# Editing an antibody against a DUF4258 protein

The target is a DUF4258 domain-containing protein from Gammaproteobacteria.

Target sequence: MEKTEPSVISEFPLSIQSAKNLIRDLSENHSTRIKFSKHARERLLERDITLTQVFSVLSSRSSRFFEQPWLTPSGDWAMSLEGIAAGDSIRIPLVLKRLESDPSVLIITVIGL

The binder is an antibody Fv with this starting sequence: VH: QVQLQESGPGLVKPSETLSLTCTVSGFSEYFTIDHWVRQAPGKGLEWLGVIEPDDSTLYNTPFTSRLTISVDTSKNQFSLKLSSVTAADTAVYYCARQEGPTREHWGQGTLVTVSS VL: EIVLTQSPDFQSVTPKEKVTITCRASQSVSGLLHWYQQKPDQSPKLLIKHVTTLASGIPSRFSGSGSGTDFTLTINSLEAEDAATYYCQQSGIGTITFGQGTKLEIK

Computed backbone of the complex, before any changes:
């Protein structure tokens, strides 16, 4: 697996495909850029949803947006990704941050469906 | 259902700090944007600032030196502090929560009068 | 800073007529233009998001249009309950601003 800096995105508005591609790249090749809010970490402890399941949904081509990307006041992009991992249906609200400079993902929470 | 309620003193003396709290009832597990907006008597709406789930804040330019927005997740509250107030800061103050691109919840507003 | 200028400031209108309110931005807002309604002694209420998308529970007589710097709110058949002040708002990167408002009264 080649270790390089992640691609930045200057596209505006952010397309669904660009968002999925970046999330997959970050989760597969730059996993230290996947950050979890305090609330998300607490939810992982409470719900029997594992970190491995979260990364599976982030990287899967079969995952779909429950909530398509929308622009935040800070200039980041909020969305909700939904998929199935290890038999569980999971929804992951998240934010793509700093797309043009230093991309990262903040996981807001993890929802078992 | 999400409901918002502003609370705080209705009268503040000039040069002091205006302090308000918005209490949110109900639960949201999504990315939320928490806003403060004000309206001087007989005037239009003025956006003050926002706080996001990562505690990032964005303030309207005239207020950057005087305004602090903060959150207390254990109490499901977010707060406004506006320092060095004058009579020009007399307004109805609204809190609002945006839960996605099209869903918003507003408090009923609270009048704060700045007067000696 | 992006300035939003609404027109008119005030309009007195007969029920059942079509009402048009315009909003001009000092620079392009890339479709991040929204409309709010505020009735007397009430909080603002979102009507339309992203130029054309009706918020939940908003009657279909409200519609929005426009692009770039010029935007329009239309009420196709005015109802008495539509007497209110209407604001446009933009939410571009790093800024959120409101127009000055358009007060709508019923004749």
């Amino acid at each position: 697996m080649e270790k390089t800096e992640p691609s930045v995105i200057s596209e505006f508005p952010l397309s669904i495909q660009s968002a999925k591609n970046l999330i997959r790249d970050l989760s597969e090749n730059h996993s230290t850029r996947i950050k979890f809010s305090k609330h998300a970490r607490e939810r992982l402890l409470e719900r029997d949803i594992t970190l491995t399941q979260v990364f599976s949904v982030l990287s899967s081509r079969s995952s779909r947006f429950f909530e398509q990307p929308w622009l935040t006041p800070s200039g980041d992009w909020a969305m909700s990704l939904e998929g199935i991992a290890a038999g569980d249906s999971i929804r992951i609200p998240l934010v793509l941050k700093r797309l043009e400079s230093d991309p990262s993902v903040l996981i807001i929470t993890v929802i078992g469906l | 259902q999400v409901q918002l309620q502003e609370s705080g003193p209705g009268l503040v003396k000039p040069s002091e700090t205006l302090s308000l709290t918005c209490t949110v009832s109900g639960f949201s597990e999504y990315f939320t944007i928490d806003h403060w907006v004000r309206q001087a008597p007989g005037k239009g709406l003025e956006w003050l600032g926002v706080i996001e789930p990562d505690d990032s804040t964005l303030y309207n330019t005239p207020f950057t030196s005087r305004l602090t927005i903060s959150v207390d997740t254990s109490k499901n509250q977010f707060s406004l502090k506006l320092s060095s107030v004058t009579a020009a800061d007399t307004a109805v103050y609204y809190c609002a929560r945006q839960e996605g691109p099209t869903r918003e919840h507003w408090g009923q507003g609270t009048l704060v009068t700045v007067s000696s | 800073e992006i300035v939003l200028t609404q027109s008119p400031d005030f309009q007195s209108v007969t029920p059942k007529e079509k009402v048009t309110i315009t909003c001009r931005a000092s620079q392009s807002v890339s479709g991040l233009l929204h409309w709010y309604q505020q009735k007397p002694d009430q909080s603002p209420k979102l009507l339309i998001k992203h130029v054309t998308t009706l918020a939940s529970g908003i009657p279909s007589r409200f519609s929005g249009s426009g692009s770039g710097t010029d935007f329009t709110l239309t009420i196709n058949s005015l109802e008495a309950e539509d007497a209110a002040t209407y604001y446009c708002q933009q939410s571009g990167i790093g800024t959120i601003t409101f127009g000055q408002g358009t007060k709508l009264e019923i004749k």

The target site combines strand residues, including F66, E67, W70, L71, V95 and L106, with loop residues such as P73, S74, I108 and I111. Numbering is sequential along each chain and follows no antibody scheme. All structures and binding effects here are computed, and none is measured.

Each trial edits the parent sequence, meaning the best design so far.

## Trial 1: light-chain I96K

Problem: What does light-chain I96K, a new positive charge in CDR-L3, do?

Solution: The edit is predicted to be neutral and is not kept. Both side chains only graze target P73, which suggests that this position contributes little. Elsewhere, heavy-chain P101 loses contact with target E67.

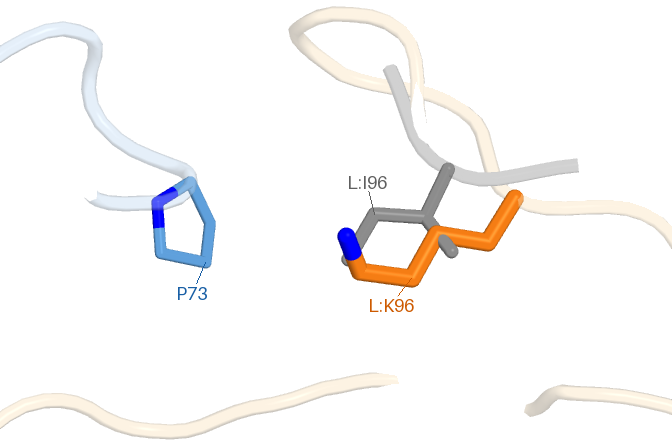
Light-chain I96K near target P73, with the old side chain gray, the new one orange and the target blue. The close-ups each come from a single predicted structure, whose polar contacts are dashed; some don't hold up in repeat predictions, and the text doesn't count them.

## Trial 2: heavy-chain Y30F

Problem: Heavy-chain Y30F removes a hydroxyl from CDR-H1. How does binding respond?

Solution: Predicted affinity rises, and Y30F joins the parent sequence. Tyrosine lies against target F66, R91 and P93 and hydrogen-bonds to R91, while phenylalanine keeps only F66. Heavy-chain E29 switches its salt bridge from target R43 to R91 and loses its hydrogen bond to target T109. Removing the hydroxyl may free the arginine while preserving aromatic packing.

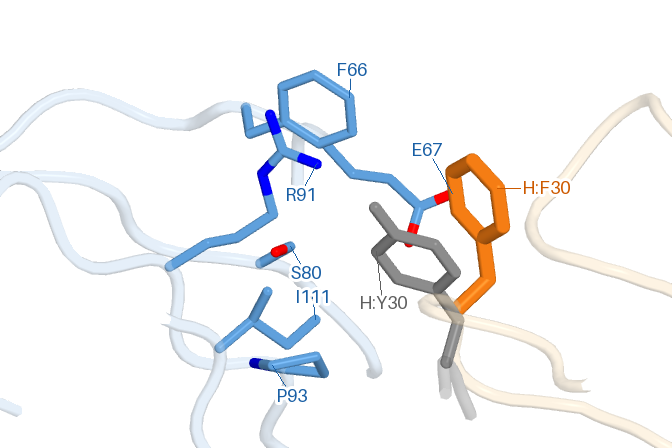
Heavy-chain Y30F among target F66, R91 and P93.

## Trial 3: light-chain I93S

Problem: How does a small polar residue fare in CDR-L3, with light-chain I93S?

Solution: It is predicted to weaken binding. Isoleucine rests against target L71 and G75, whereas serine finds no lasting partner. The backbone hydrogen bond between light-chain G94 and target P73 also disappears.

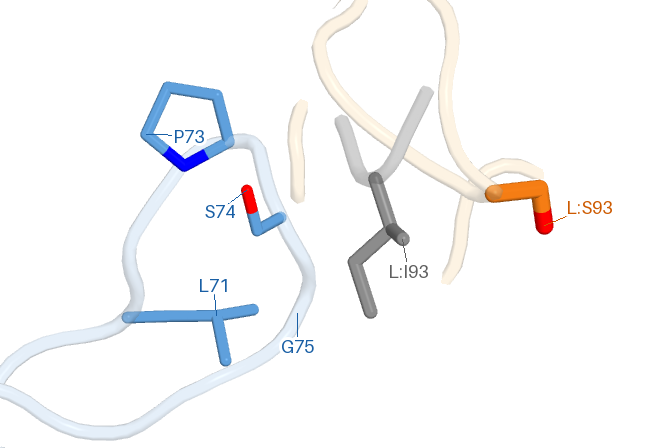
Light-chain I93S beside target L71, P73 and G75.

## Trial 4: heavy-chain G100E

Problem: What follows when heavy-chain G100E adds an acid to CDR-H3?

Solution: Predicted affinity falls sharply. Glycine brushes target E67 and W70, and glutamate brushes only E67. Despite new packing elsewhere, light-chain I93 loses target L71. Repulsion between the glutamates, or the loss of glycine's flexibility, may be responsible.

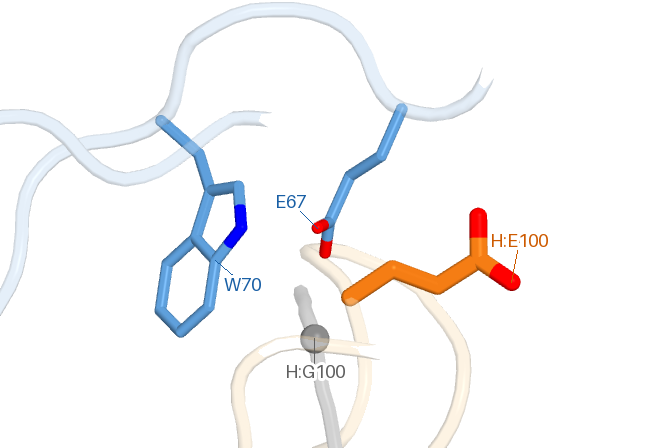
Heavy-chain G100E with target E67 and W70.

## Trial 5: heavy-chain E29Y

Problem: Heavy-chain E29Y trades a CDR-H1 charge for a ring. What results?

Solution: The variant is predicted to bind more weakly. Glutamate forms a salt bridge with target R91 and leans on target I111. Tyrosine holds neither contact, which probably explains the loss.

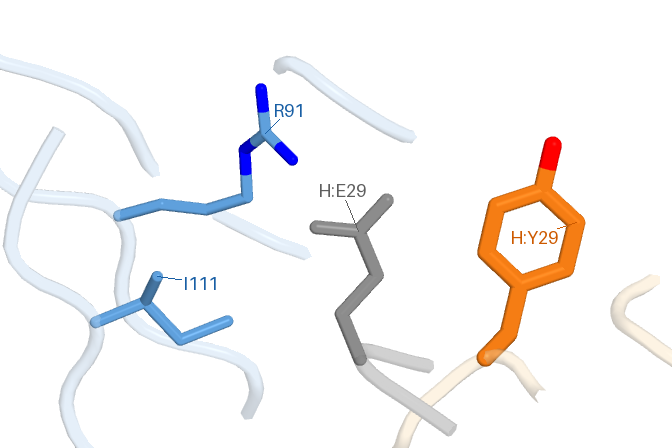
Heavy-chain E29Y near target R91 and I111.

## Trial 6: heavy-chain E52Y

Problem: What does the same exchange do in CDR-H2, as heavy-chain E52Y?

Solution: It is strongly disfavored by the calculation. Although close to the like charge of target D76, glutamate hydrogen-bonds to both the backbone and side chain of target S74. The variant cannot be placed reliably on the target, so blaming the loss of those bonds is only an inference.

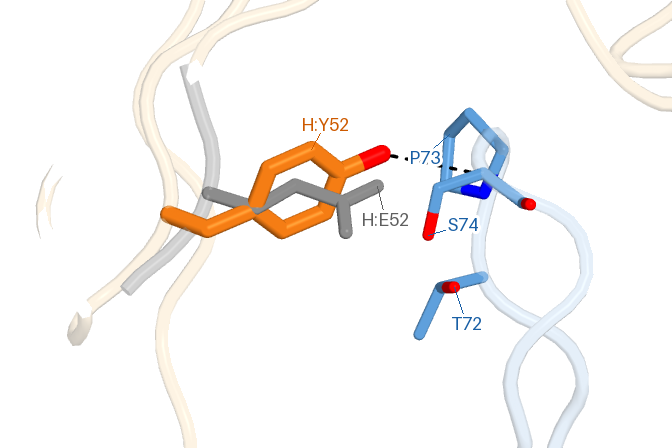
Heavy-chain E52Y beside target T72, P73 and S74.

## Trial 7: heavy-chain E29P

Problem: How does restricting the CDR-H1 backbone with heavy-chain E29P affect binding?

Solution: The edit is predicted to be deleterious. The salt bridge to target R91 is gone, and proline only skims target P93 and I111.

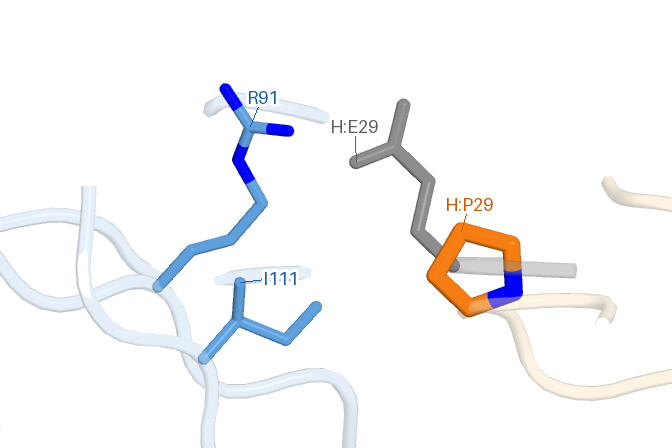
Heavy-chain E29P with target R91 and I111.

## Trial 8: light-chain G94W

Problem: What happens when light-chain G94W adds bulk to CDR-L3?

Solution: Predicted affinity falls. Tryptophan keeps glycine's backbone hydrogen bond to target P73 and adds packing against target S74, so the contacts do not explain the loss.

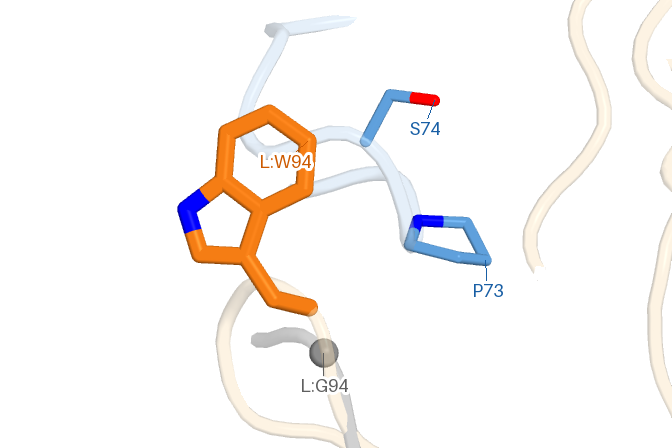
Light-chain G94W next to target P73 and S74.

## Trial 9: light-chain I93D

Problem: Light-chain I93D puts an acid in CDR-L3. How does it fare?

Solution: It is predicted to weaken binding. Aspartate gives up isoleucine's contacts with target L71 and G75, although light-chain L32 now meets that leucine. Together with the serine result, this suggests that the patch prefers a nonpolar partner.

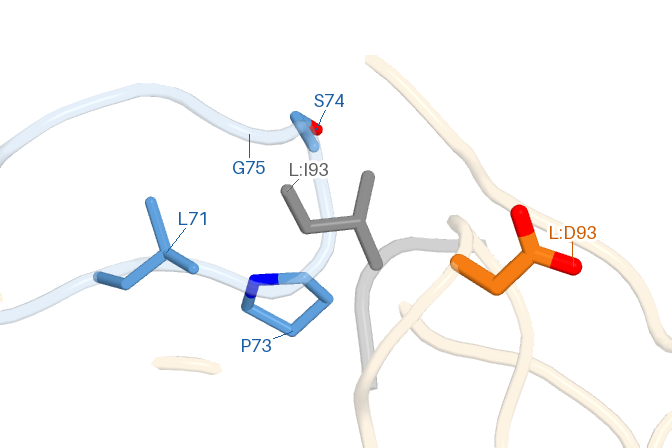
Light-chain I93D near target L71 and G75.

## Trial 10: heavy-chain Q98W

Problem: What does a large aromatic residue do in CDR-H3, with heavy-chain Q98W?

Solution: The calculation disfavors it. Glutamine's faint contact with target W70 gives way to a faint one with target P73, so the added bulk brings no firm packing.

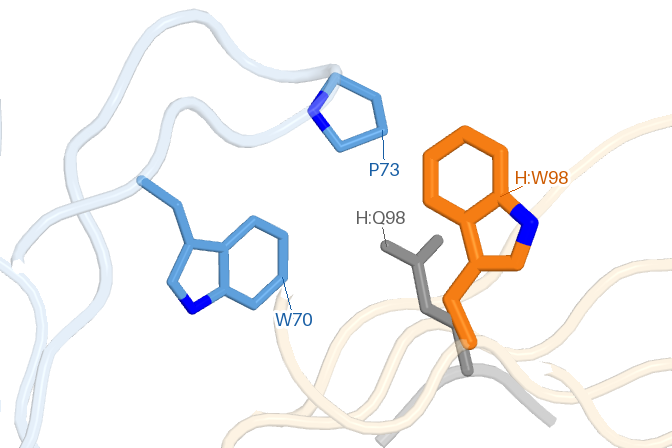
Heavy-chain Q98W with target W70 and P73.

## Trial 11: heavy-chain Q98F

Problem: How does the smaller ring of heavy-chain Q98F compare with the parent sequence?

Solution: This variant is predicted to bind more weakly. Glutamine grazes target W70, while phenylalanine makes no stable contact. Both rings may fit poorly where a flexible polar residue sits, but these sparse contacts leave the cause open.

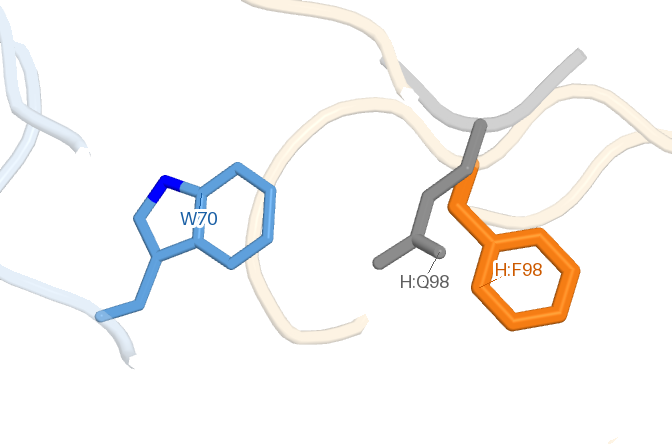
Heavy-chain Q98F beside target W70.

## Trial 12: heavy-chain F31Y

Problem: Heavy-chain F31Y adds a hydroxyl to CDR-H1. What is the effect?

Solution: The edit is predicted to strengthen binding and enters the parent sequence alongside Y30F. Either ring nestles among target W70, T72, A78, V95 and I108, and no new hydrogen bond appears. Heavy-chain E52 is no longer close to target D76, which may ease repulsion.

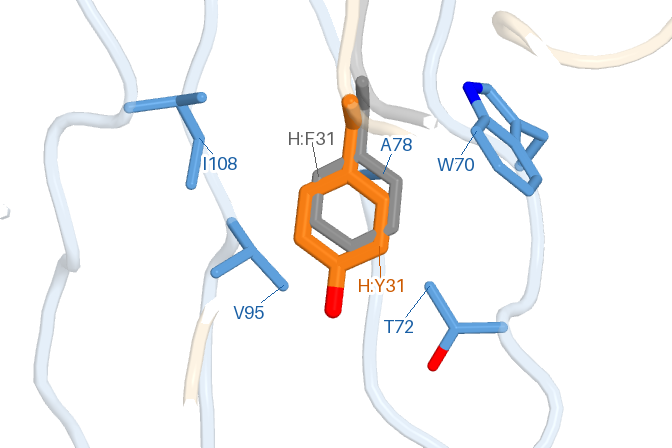
Heavy-chain F31Y among target W70, T72, A78, V95 and I108.

## Trial 13: heavy-chain E29H

Problem: What does histidine do in CDR-H1, with heavy-chain E29H?

Solution: Predicted affinity drops. In this parent sequence, glutamate contacts target I111 without the earlier salt bridge, and histidine keeps that contact. The negative charge may still matter, though the contacts do not show it.

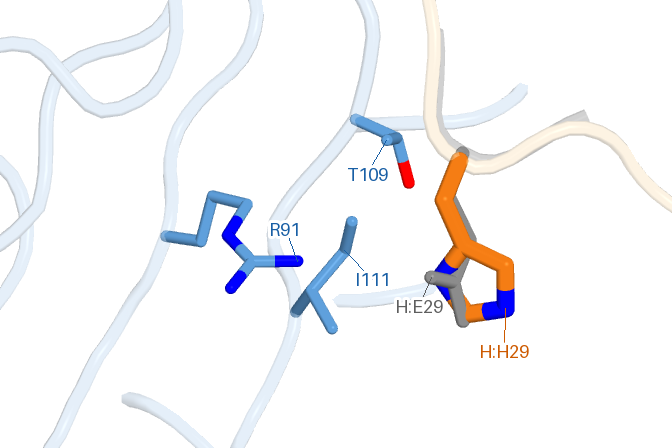
Heavy-chain E29H near target R91, T109 and I111.

## Trial 14: heavy-chain E29V

Problem: How does a short, branched residue fare here, with heavy-chain E29V?

Solution: It is predicted to be deleterious. Valine loses glutamate's contact with target I111, which heavy-chain F30 picks up. Light-chain I93 also slips off target G75.

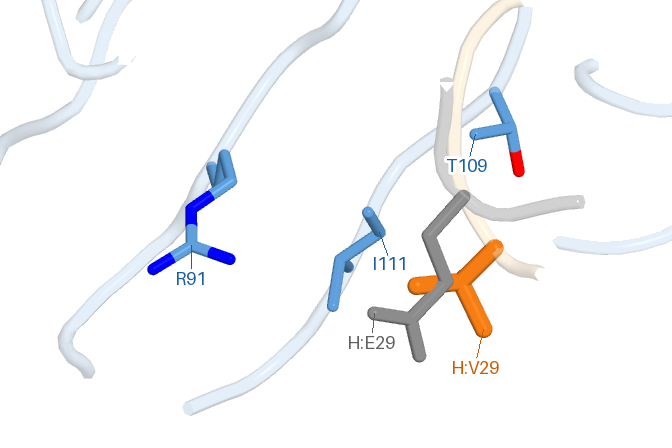
Heavy-chain E29V with target R91, T109 and I111.

## Trial 15: heavy-chain P53F

Problem: What happens when heavy-chain P53F replaces a CDR-H2 proline with an aromatic residue?

Solution: The variant is predicted to bind more tightly and becomes the parent sequence. Proline reaches only target I108, whereas phenylalanine also reaches target S37 and L106. Covering more of this largely nonpolar patch probably accounts for the gain.

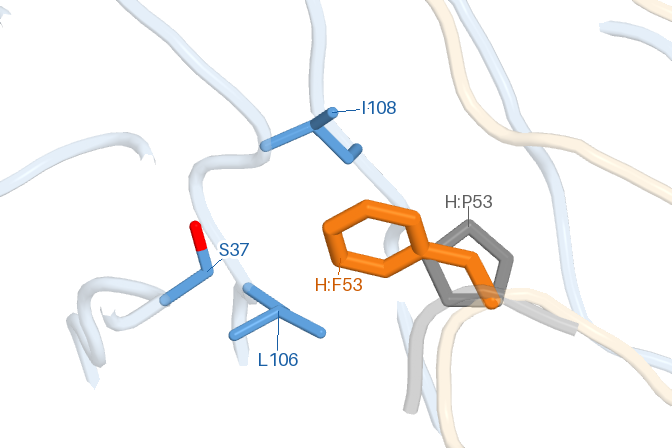
Heavy-chain P53F beside target S37, L106 and I108.

## Trial 16: light-chain I93S

Problem: What does light-chain I93S do in the updated parent sequence?

Solution: It is predicted to weaken binding greatly. Packing against target L71 and G75 dwindles to glancing contact with target P73 and G75. CDR-H1 also rearranges, with heavy-chain F30 leaving target F66 for P93 and T109. The isoleucine may help to position the whole interface.

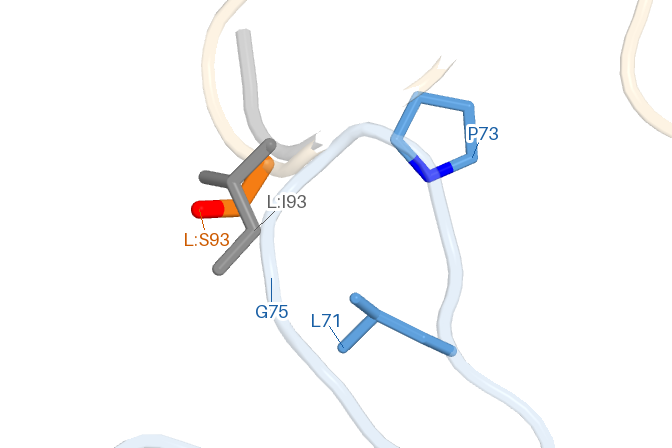
Light-chain I93S near target L71, P73 and G75.

## Trial 17: heavy-chain E29H

Problem: How does heavy-chain E29H fare with heavy-chain F53 now present?

Solution: Predicted affinity falls steeply. Histidine hydrogen-bonds to target E67 instead of resting on target I111. Heavy-chain F30 and Y31 find new partners, but the former loses target F66 and the latter loses target T72 and V95. The new contacts apparently do not repay the disturbed packing.

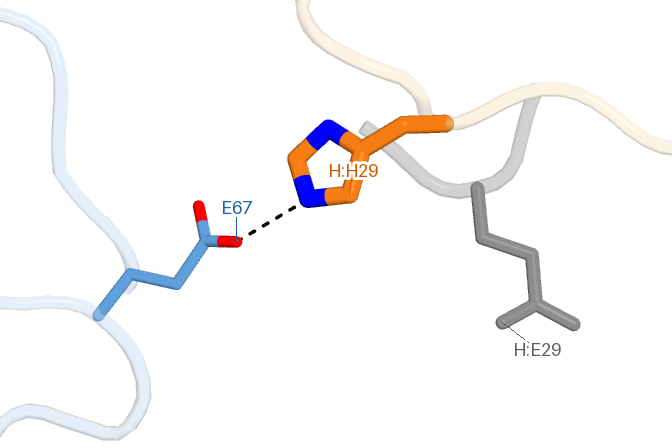
Heavy-chain E29H near target E67, with the old binder overlaid on the new pose.

## Trial 18: heavy-chain L58F

Problem: Heavy-chain L58F enlarges a nonpolar CDR-H2 residue. What follows?

Solution: The edit is predicted to be neutral, so the parent sequence stands. Leucine grazes target P73, while phenylalanine sits against target P73 and S74, and heavy-chain S56 gains a hydrogen bond to the latter. Why these additions bring no clear gain is not evident.

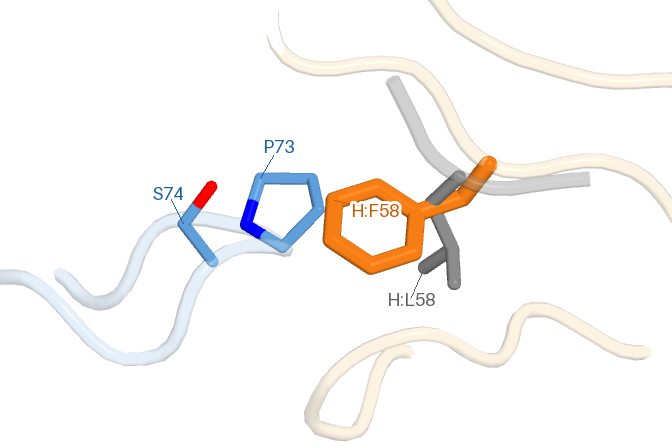
Heavy-chain L58F with target P73 and S74.

## The resulting design

The best design carries heavy-chain Y30F, F31Y and P53F and is predicted to bind far more tightly than the starting antibody.

Final sequence: VH: QVQLQESGPGLVKPSETLSLTCTVSGFSEFYTIDHWVRQAPGKGLEWLGVIEFDDSTLYNTPFTSRLTISVDTSKNQFSLKLSSVTAADTAVYYCARQEGPTREHWGQGTLVTVSS VL: EIVLTQSPDFQSVTPKEKVTITCRASQSVSGLLHWYQQKPDQSPKLLIKHVTTLASGIPSRFSGSGSGTDFTLTINSLEAEDAATYYCQQSGIGTITFGQGTKLEIK

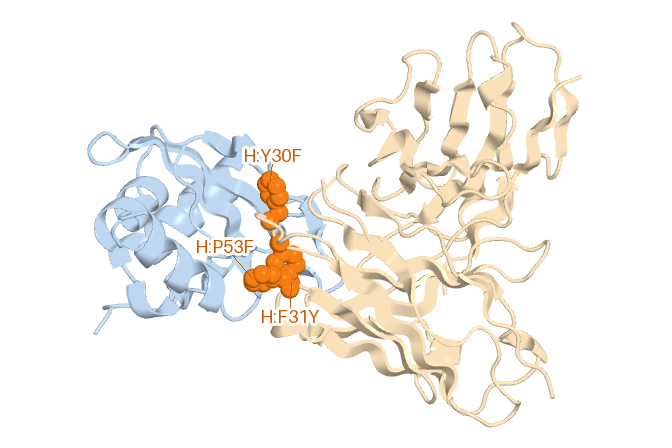
The final complex, with the target pale blue, the binder pale orange and side chains that differ from the start as orange spheres.

## What this target wants

The predictions favor aromatic heavy-chain residues on the target's nonpolar patches: F30 against target F66, Y31 among target T72, A78, V95 and I108, and F53 against target S37, L106 and I108. They also favor nonpolar light-chain I93 against target L71 and G75.

In the model, target P73 and S74 are held by hydrogen bonds from light-chain G94 and heavy-chain E52, with heavy-chain I33 and V50 packed alongside. Heavy-chain D54 and R103 form salt bridges with target K97 and E67, respectively, though no trial tests them.

The calculation prefers heavy-chain E29 to every replacement tried. It disfavors small polar residues at light-chain 93, glutamate at heavy-chain 100, and the aromatic residues tried at heavy-chain 52, heavy-chain 98 and light-chain 94. Added bulk is favored where it extends nonpolar packing, as at heavy-chain 53, but extra contacts alone do not ensure higher predicted affinity.